Substitutions in a nanobody against UPF0102 protein BN491_01312

The target is UPF0102 protein BN491_01312, from Eubacteriales.

Target sequence: MERLNIENGSKQQRIGARGERLARLYLRLHGYRILQRNYRVAHKEIDIIAKKGSTVAFVEVKTALDSKELPPMLRVGSAKRANMAYAAKYFAANYRQKAVYYRFDIIEVILSEHKIRHIENAFTI

Starting nanobody (VHH), numbered sequentially along the chain: QVQLQESGGGLVQAGGSLRLSCVASGRTFSGFLNVWFRQAPGKERKFVAAILEDDTLYAESVKGRFTISRDNAKNTVHLQMNSLKPEDTAVYYCHSRELDSENSYWGKGTQVTVSS

Predicted complex (target, then binder):
């Protein structure tokens, strides 16, 4: 009998954290500047806020170990979208840059394959 | 100021291996994104591999054949290149970017030539 519960919890935290690091690395390689990571307002969180040119992207990172089975559909449920919108509106109100466009993106990271898919404009609020 | 110097290039037969090194002087690589690029004659400079802390990314054309690594104690980034092909022939450049700043640095490049 193995002690997997504690290690699995810690493993899931490490998996998520690695996915977010790889997503930030991917964004930097593609010309984005990282403005914030793990941005929180009133217990609502955005994984990455990044800027390229005049566009600010609010990014949700989805990490999976393996894509041999089709990954779950890349969905951000209505509650998660509302939470991100709340935090995004707060960020935008305090981000005093002119002529800035805002966008919600998803980055999917498949760790075992080192694959990253960036889905721009993944949803709207 | 940071200066980068590449070494380890040369002529090698297809299927062979080379190990490139990039040594920084002036400051440590801690907190830097380190990247290898390559440029074949008449072509644009292309991404090869990147490392930030323990995280790595590779161009699709080199996955499984090339390995980027970093030795922070020696301020050195390496690119181990195995199973080399003639299309890997290029000048290889070391590039370093300081996180969350505009500071970046380029090496002068090292030639890699893969003969068939």

All structures and binding outcomes here are computational predictions, and none comes from an experiment.

Step 1. What does L57F do, exchanging a leucine in the binder's CDR2 for an aromatic ring? The starting design has no reliable placement on the target, so Leu57 has no assignable contacts. Prediction: The variant is a poorer predicted binder. Its placement is also uncertain, leaving no contacts to explain the result. The starting design remains the reference, meaning the best design so far, on which each step is built and against which it is judged.

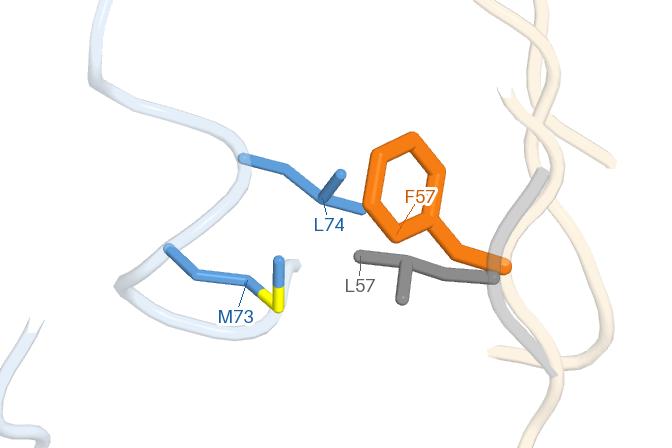
L57F near target Met73 and Leu74, with the earlier binder overlaid on the variant's pose, the old side chain in gray, the new one in orange and target residues in blue. In every panel, a dashed line is a polar contact in that particular model; some don't hold up in repeat predictions, and the text doesn't count them.

Step 2. How does R97V fare, trading a long, positive CDR3 side chain with no established partner for a small hydrophobic one? Prediction: The substitution is expected to reduce affinity. Neither version settles convincingly on the target, so the cause is unclear. Arg97 stays.

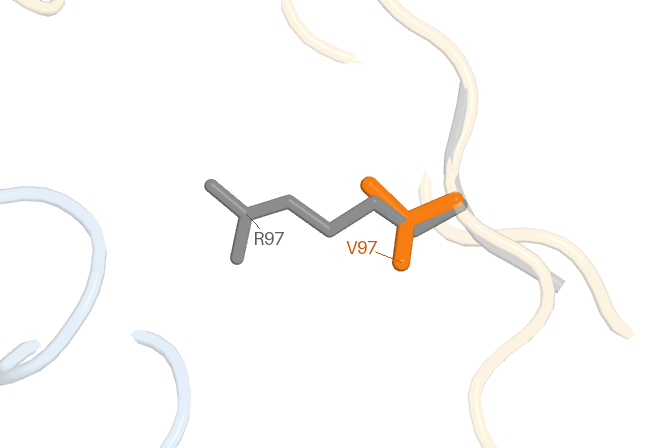
R97V, with the earlier binder overlaid on the variant's pose and no target residue near enough to draw.

Step 3. What follows from T56L, which replaces polar Thr56 in CDR2, whose contacts are undefined, with a larger nonpolar residue? Prediction: Predicted binding is reduced. The model gives no dependable partner for Leu56 and no structural explanation. The reference keeps threonine.

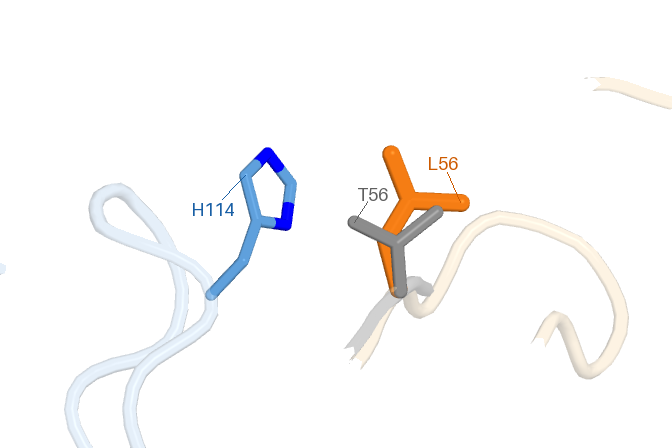
T56L near target His114, with the earlier binder overlaid on the variant's pose.

Step 4. Binder Asp100, in CDR3, likewise has no defined partner. What happens when D100Y exchanges its negative charge for a phenol ring? Prediction: This is predicted to destabilize the complex. The binding geometry remains unresolved, so the loss of charge cannot be separated from the gain in bulk. Asp100 is retained.

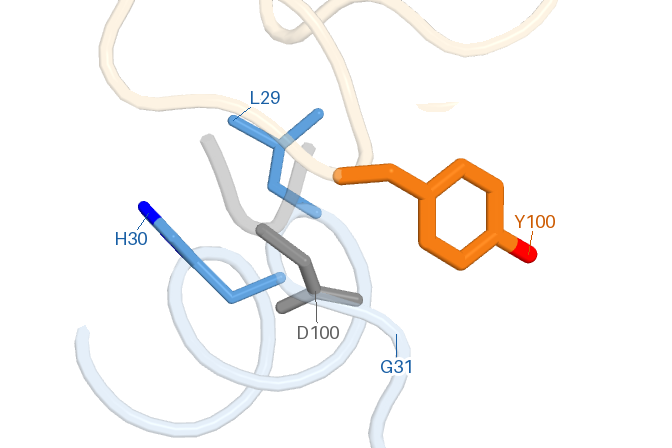
D100Y near target Leu29, His30 and Gly31, with the earlier binder overlaid on the variant's pose.

Step 5. What is the effect of V35Y, which puts a large aromatic side chain at a CDR1 position where valine has no assignable contacts? Prediction: The result is a poorer predicted binder. It still lacks a trustworthy orientation on the target, so no particular contact can be blamed. The reference is unchanged.

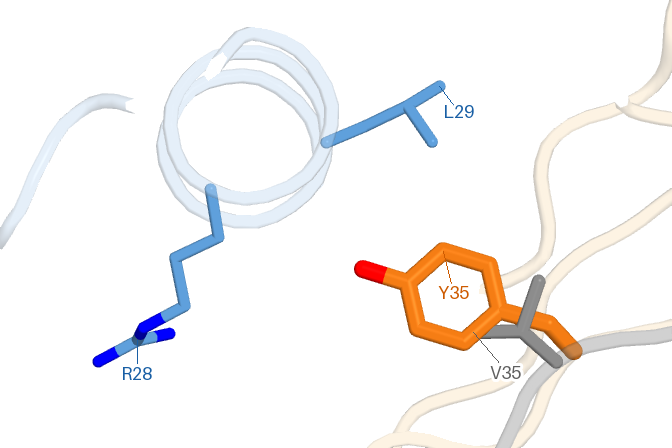
V35Y shown with target Arg28 and Leu29.

Step 6. What does L52D do, replacing a CDR2 leucine of undefined contacts with a short acidic residue? Prediction: Predicted binding is improved, and L52D enters the reference. The nanobody now adopts a credible pose, in which its Asp52 lies against target Leu25 and forms a salt bridge with target Arg28, both helical residues. Leucine cannot pair with a charge, so the new carboxylate probably helps fix the binder's position on this arginine-rich helix.

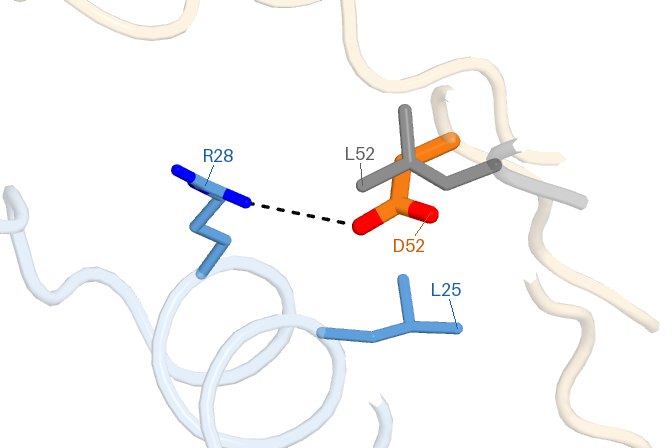
L52D shown with target Leu25 and Arg28.

Step 7. In the reference, binder Leu57 rests against target Leu25, Tyr26 and Ile116. How does L57K, with its flexible chain and positive tip, compare? Prediction: It is expected to reduce affinity greatly, and Leu57 stays. The variant can no longer be placed reliably. A likely reason is that this largely nonpolar patch suits leucine and offers little to offset the cost of burying a charge.

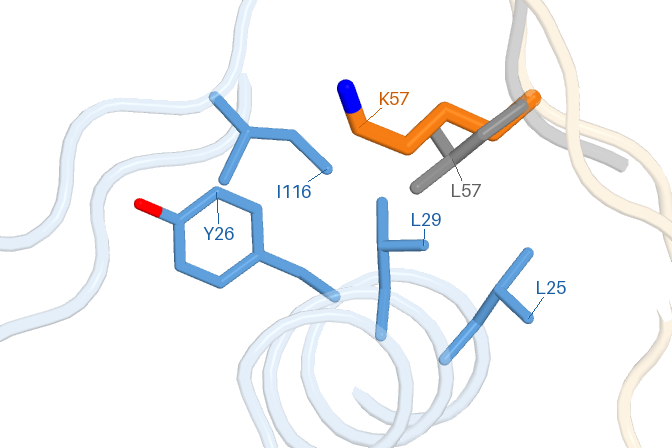
L57K shown with target Leu25, Tyr26, Leu29 and Ile116.

Step 8. Binder Arg97 only grazes target Arg28 and Gly31. What happens with R97H, which gives CDR3 a shorter, mostly neutral ring there? Prediction: The variant is a far poorer predicted binder, without a well-defined pose, and is dropped. Such light contacts do not explain so large a loss. Since valine also fares worse at this position, arginine's reach or its support of the loop may matter.

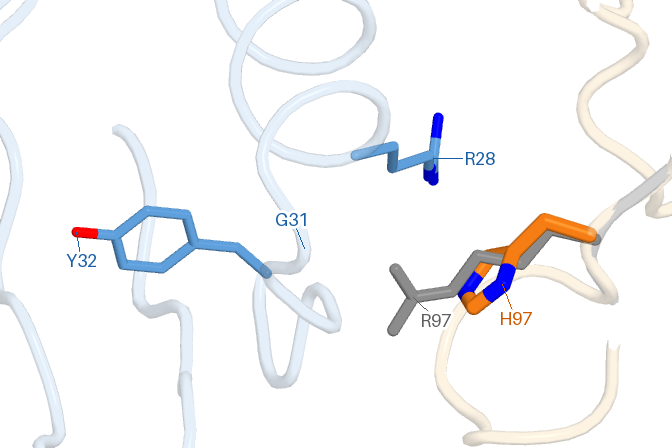
R97H overlaid on the reference pose, with target Arg28, Gly31 and Tyr32.

Step 9. Leu33, in the binder's CDR1, sits against target Arg28. What comes of enlarging it with L33Y? Prediction: The substitution is predicted to destabilize the complex strongly, so leucine is kept. No dependable pose remains. Tyrosine can stack with arginine in other settings, but here the space may accommodate only a smaller nonpolar side chain.

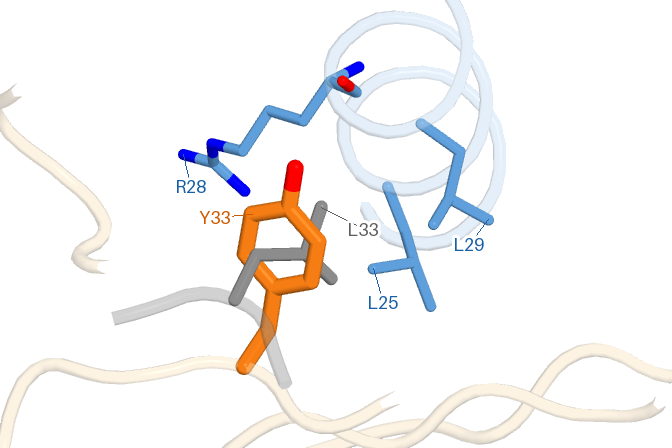
L33Y shown with target Leu25, Arg28 and Leu29.

Step 10. Glu102, in the binder's CDR3, makes no consistent contact with the target. What does E102M do by swapping its charge for a flexible hydrophobic chain? Prediction: It is expected to enhance affinity greatly, and the reference becomes L52D/E102M. Met102 settles against Gly31 in a target loop. Elsewhere, binder Asp54 gains salt bridges with target Arg28 and Arg37 and a backbone hydrogen bond to target Arg21. Methionine plausibly fits against the backbone that glycine leaves exposed, and some of the benefit may come from better seating of CDR2.

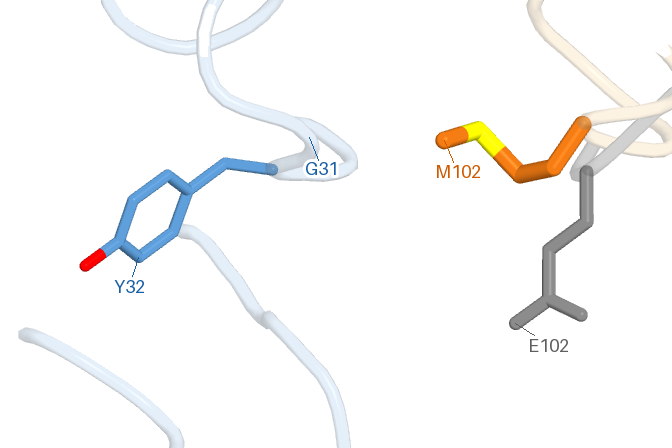
E102M shown with target Gly31 and Tyr32.

Step 11. Binder Asp55, in CDR2, touches target Arg18 and Leu22 and forms salt bridges with target Arg18 and Arg21, while binder Asp100 just brushes target Arg33. What is the effect of D55G/D100E, which removes the first side chain and lengthens the second? Prediction: The pair gives a better predicted binder, and both substitutions join the reference. Gly55 makes marginal contact with target Leu25, as Glu100 does with target Arg33. Binder Asp54 loses its backbone hydrogen bond to target Arg21 and its salt bridge with target Arg37, and binder Leu57 parts from target Leu22. These losses do not explain a gain. Glycine may ease the CDR2 turn, but neither substitution is tested alone, so neither can take the credit.

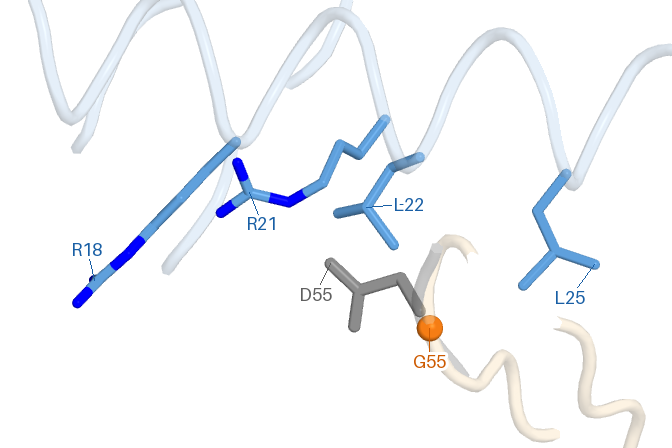
D55G shown with target Arg18, Arg21, Leu22 and Leu25.

Step 12. Binder Glu100 lies at the edge of contact with Arg33, on a target strand. How does an aromatic ring compare, in E100F? Prediction: Predicted binding is reduced, and Glu100 stays. Phe100 also does no more than skim target Arg33. An acid may benefit from longer-range attraction to this basic surface, which the ring gives up without adding real packing. That reading also fits D100Y.

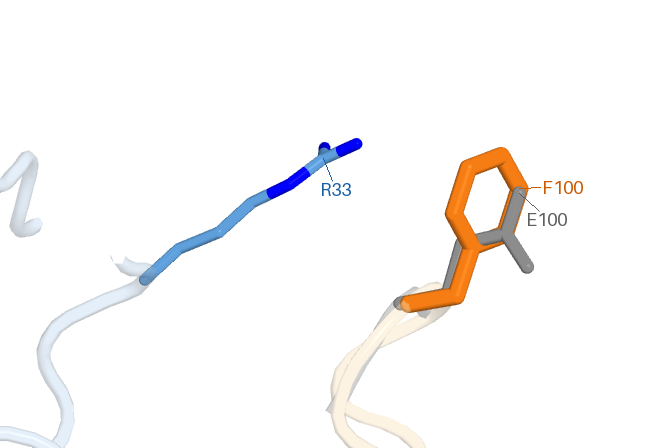
E100F shown with target Arg33.

Step 13. Binder Asp52 contacts target Leu25 and pairs with the charge of target Arg28. What happens when D52F puts a large hydrophobic ring in its place? Prediction: Affinity is expected to be sharply reduced, and the reference keeps Asp52. The variant has no convincing placement, as was true with leucine here. Loss of the salt bridge is the likely cause, perhaps compounded by crowding.

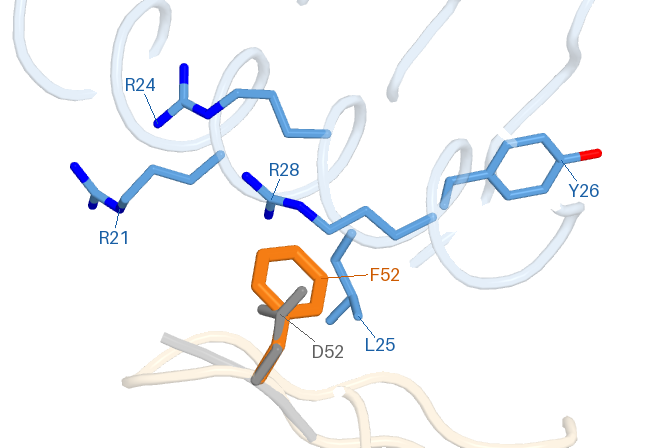
D52F overlaid on the reference pose, with target Arg21, Arg24, Leu25, Tyr26 and Arg28.

Step 14. Binder Asp54 lies against target Arg21 and Arg24 and forms salt bridges with target Arg24 and Arg28, while binder Gly55 lightly meets target Leu25. What does D54L/G55F do by making both CDR2 positions hydrophobic? Prediction: The pair is predicted to destabilize the complex severely and is not carried forward. The pose becomes uncertain. Removing an acid from among arginines could be responsible, as could replacing a flexible glycine with a bulky ring, and this step cannot separate the two.

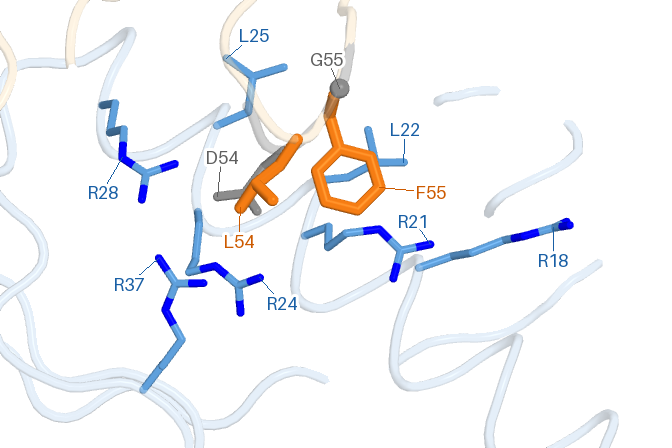
D54L/G55F overlaid on the reference pose, with target residues including Arg21, Arg24, Leu25 and Arg28.

Step 15. How does D52H fare, placing a polar ring where binder Asp52 touches target Leu25 and forms its salt bridge with target Arg28? Prediction: It gives a far poorer predicted binder, so Asp52 stays. His52 rests against both Leu25 and Arg28 of the target, but the salt bridge is gone. Together with the leucine and phenylalanine results, this suggests that the position needs negative charge and that contact alone is insufficient.

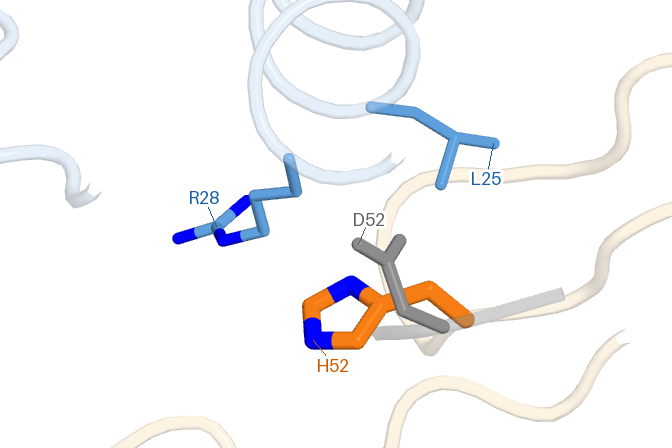
D52H shown with target Leu25 and Arg28.

Step 16. Binder Leu33 leans on the positively charged target Arg28. What happens when L33E puts an acid there? Prediction: Predicted binding is greatly reduced, and Leu33 is retained. The model no longer finds a reliable arrangement. With tyrosine also disfavored, the position seems to need leucine's compact, nonpolar shape. Arginine has a hydrocarbon stem as well as a charged tip, so its best neighbor is not always an acid.

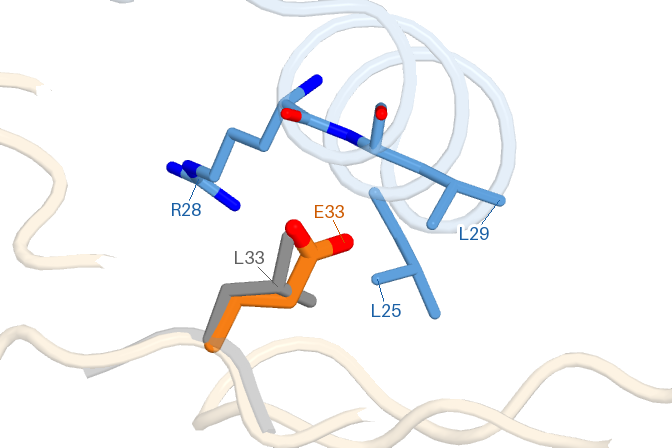
L33E overlaid on the reference pose, with target Leu25, Arg28 and Leu29.

Step 17. Binder Asp52 engages target Leu25 and Arg28, and binder Leu57 covers target Leu25, Tyr26 and Ile116. What follows from D52G/L57F, which removes one side chain and enlarges the other? Prediction: The combination is expected to reduce affinity markedly, and neither substitution is kept. No secure pose is found. Losing the salt bridge would fit the other results at position 52, but L57F is unfavorable on its own in the starting design and may contribute.

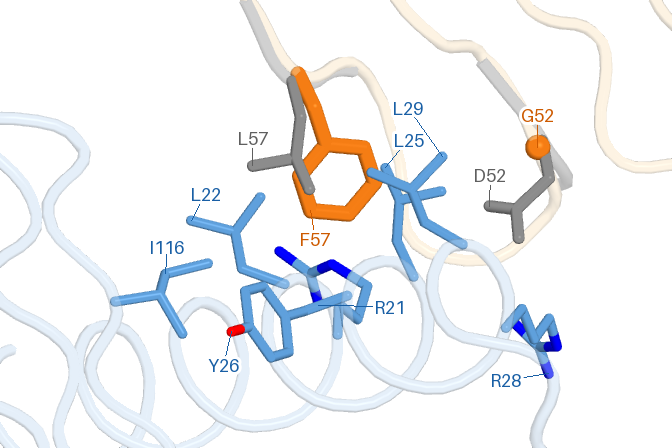
D52G/L57F overlaid on the reference pose, with target residues including Leu25, Tyr26, Arg28 and Ile116.

Step 18. Leu99, in the binder's CDR3, also lies against target Arg28. What does L99I do by moving the side chain's branch point? Prediction: Predicted binding is essentially unchanged, and the reference keeps Leu99. Ile99 maintains the contact with target Arg28, which suggests that either aliphatic shape serves here.

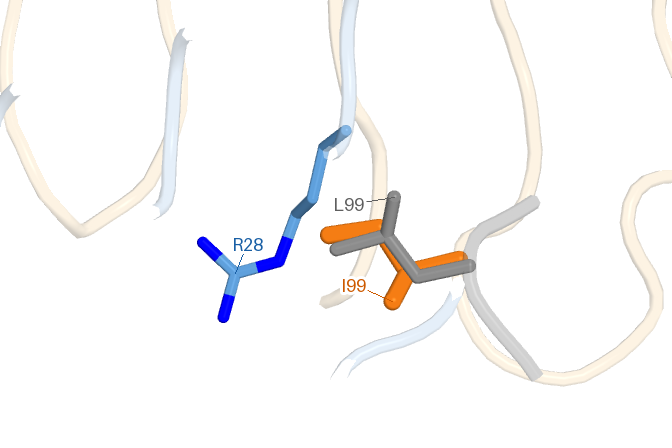
L99I shown with target Arg28.

The best design overall is the reference reached in step 11, L52D/D55G/D100E/E102M. It is a far better predicted binder than the starting nanobody, and its interface is modelled with confidence.

Final sequence: QVQLQESGGGLVQAGGSLRLSCVASGRTFSGFLNVWFRQAPGKERKFVAAIDEDGTLYAESVKGRFTISRDNAKNTVHLQMNSLKPEDTAVYYCHSRELESMNSYWGKGTQVTVSS

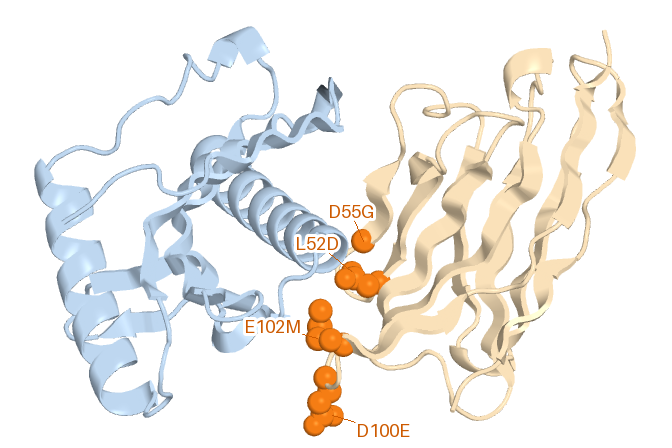
The whole final complex, with the target in pale blue, the binder in pale orange and the side chains that differ from the start as orange spheres.

Against this target, the predictions favor a binder that meets both the charged and the nonpolar parts of the helix around target Arg28. The clearest preference is for aspartate at binder position 52, which forms a salt bridge with that arginine. Binder Asp54 adds salt bridges to target Arg24 and Arg28, although its contribution is not isolated. Aliphatic side chains at binder positions 33 and 99 lie against target Arg28, with leucine favored at 33 and either leucine or isoleucine at 99. Arginine is favored at binder position 97, which in the final model hydrogen bonds to the backbone of target Arg28.

Around this center, the predictions favor leucine at binder position 57, over target Leu25, Tyr26 and Ile116. They also favor methionine over glutamate at 102, which meets target Gly31 when introduced and target Arg33 in the final model. Binder Val35 and framework Phe47 cover target Leu29, and framework Lys63 hydrogen bonds to the backbone of target Glu113 and His114, though neither framework position is varied. Binder Gly55 and Glu100 are favored as a pair.

The predictions argue against replacing the acid at binder position 52, putting lysine at 57 or glutamate at 33, and shortening Arg97. They also disfavor added aromatic bulk at the positions tried: every variant that introduces a ring, alone or with another substitution, is a poorer predicted binder than its reference.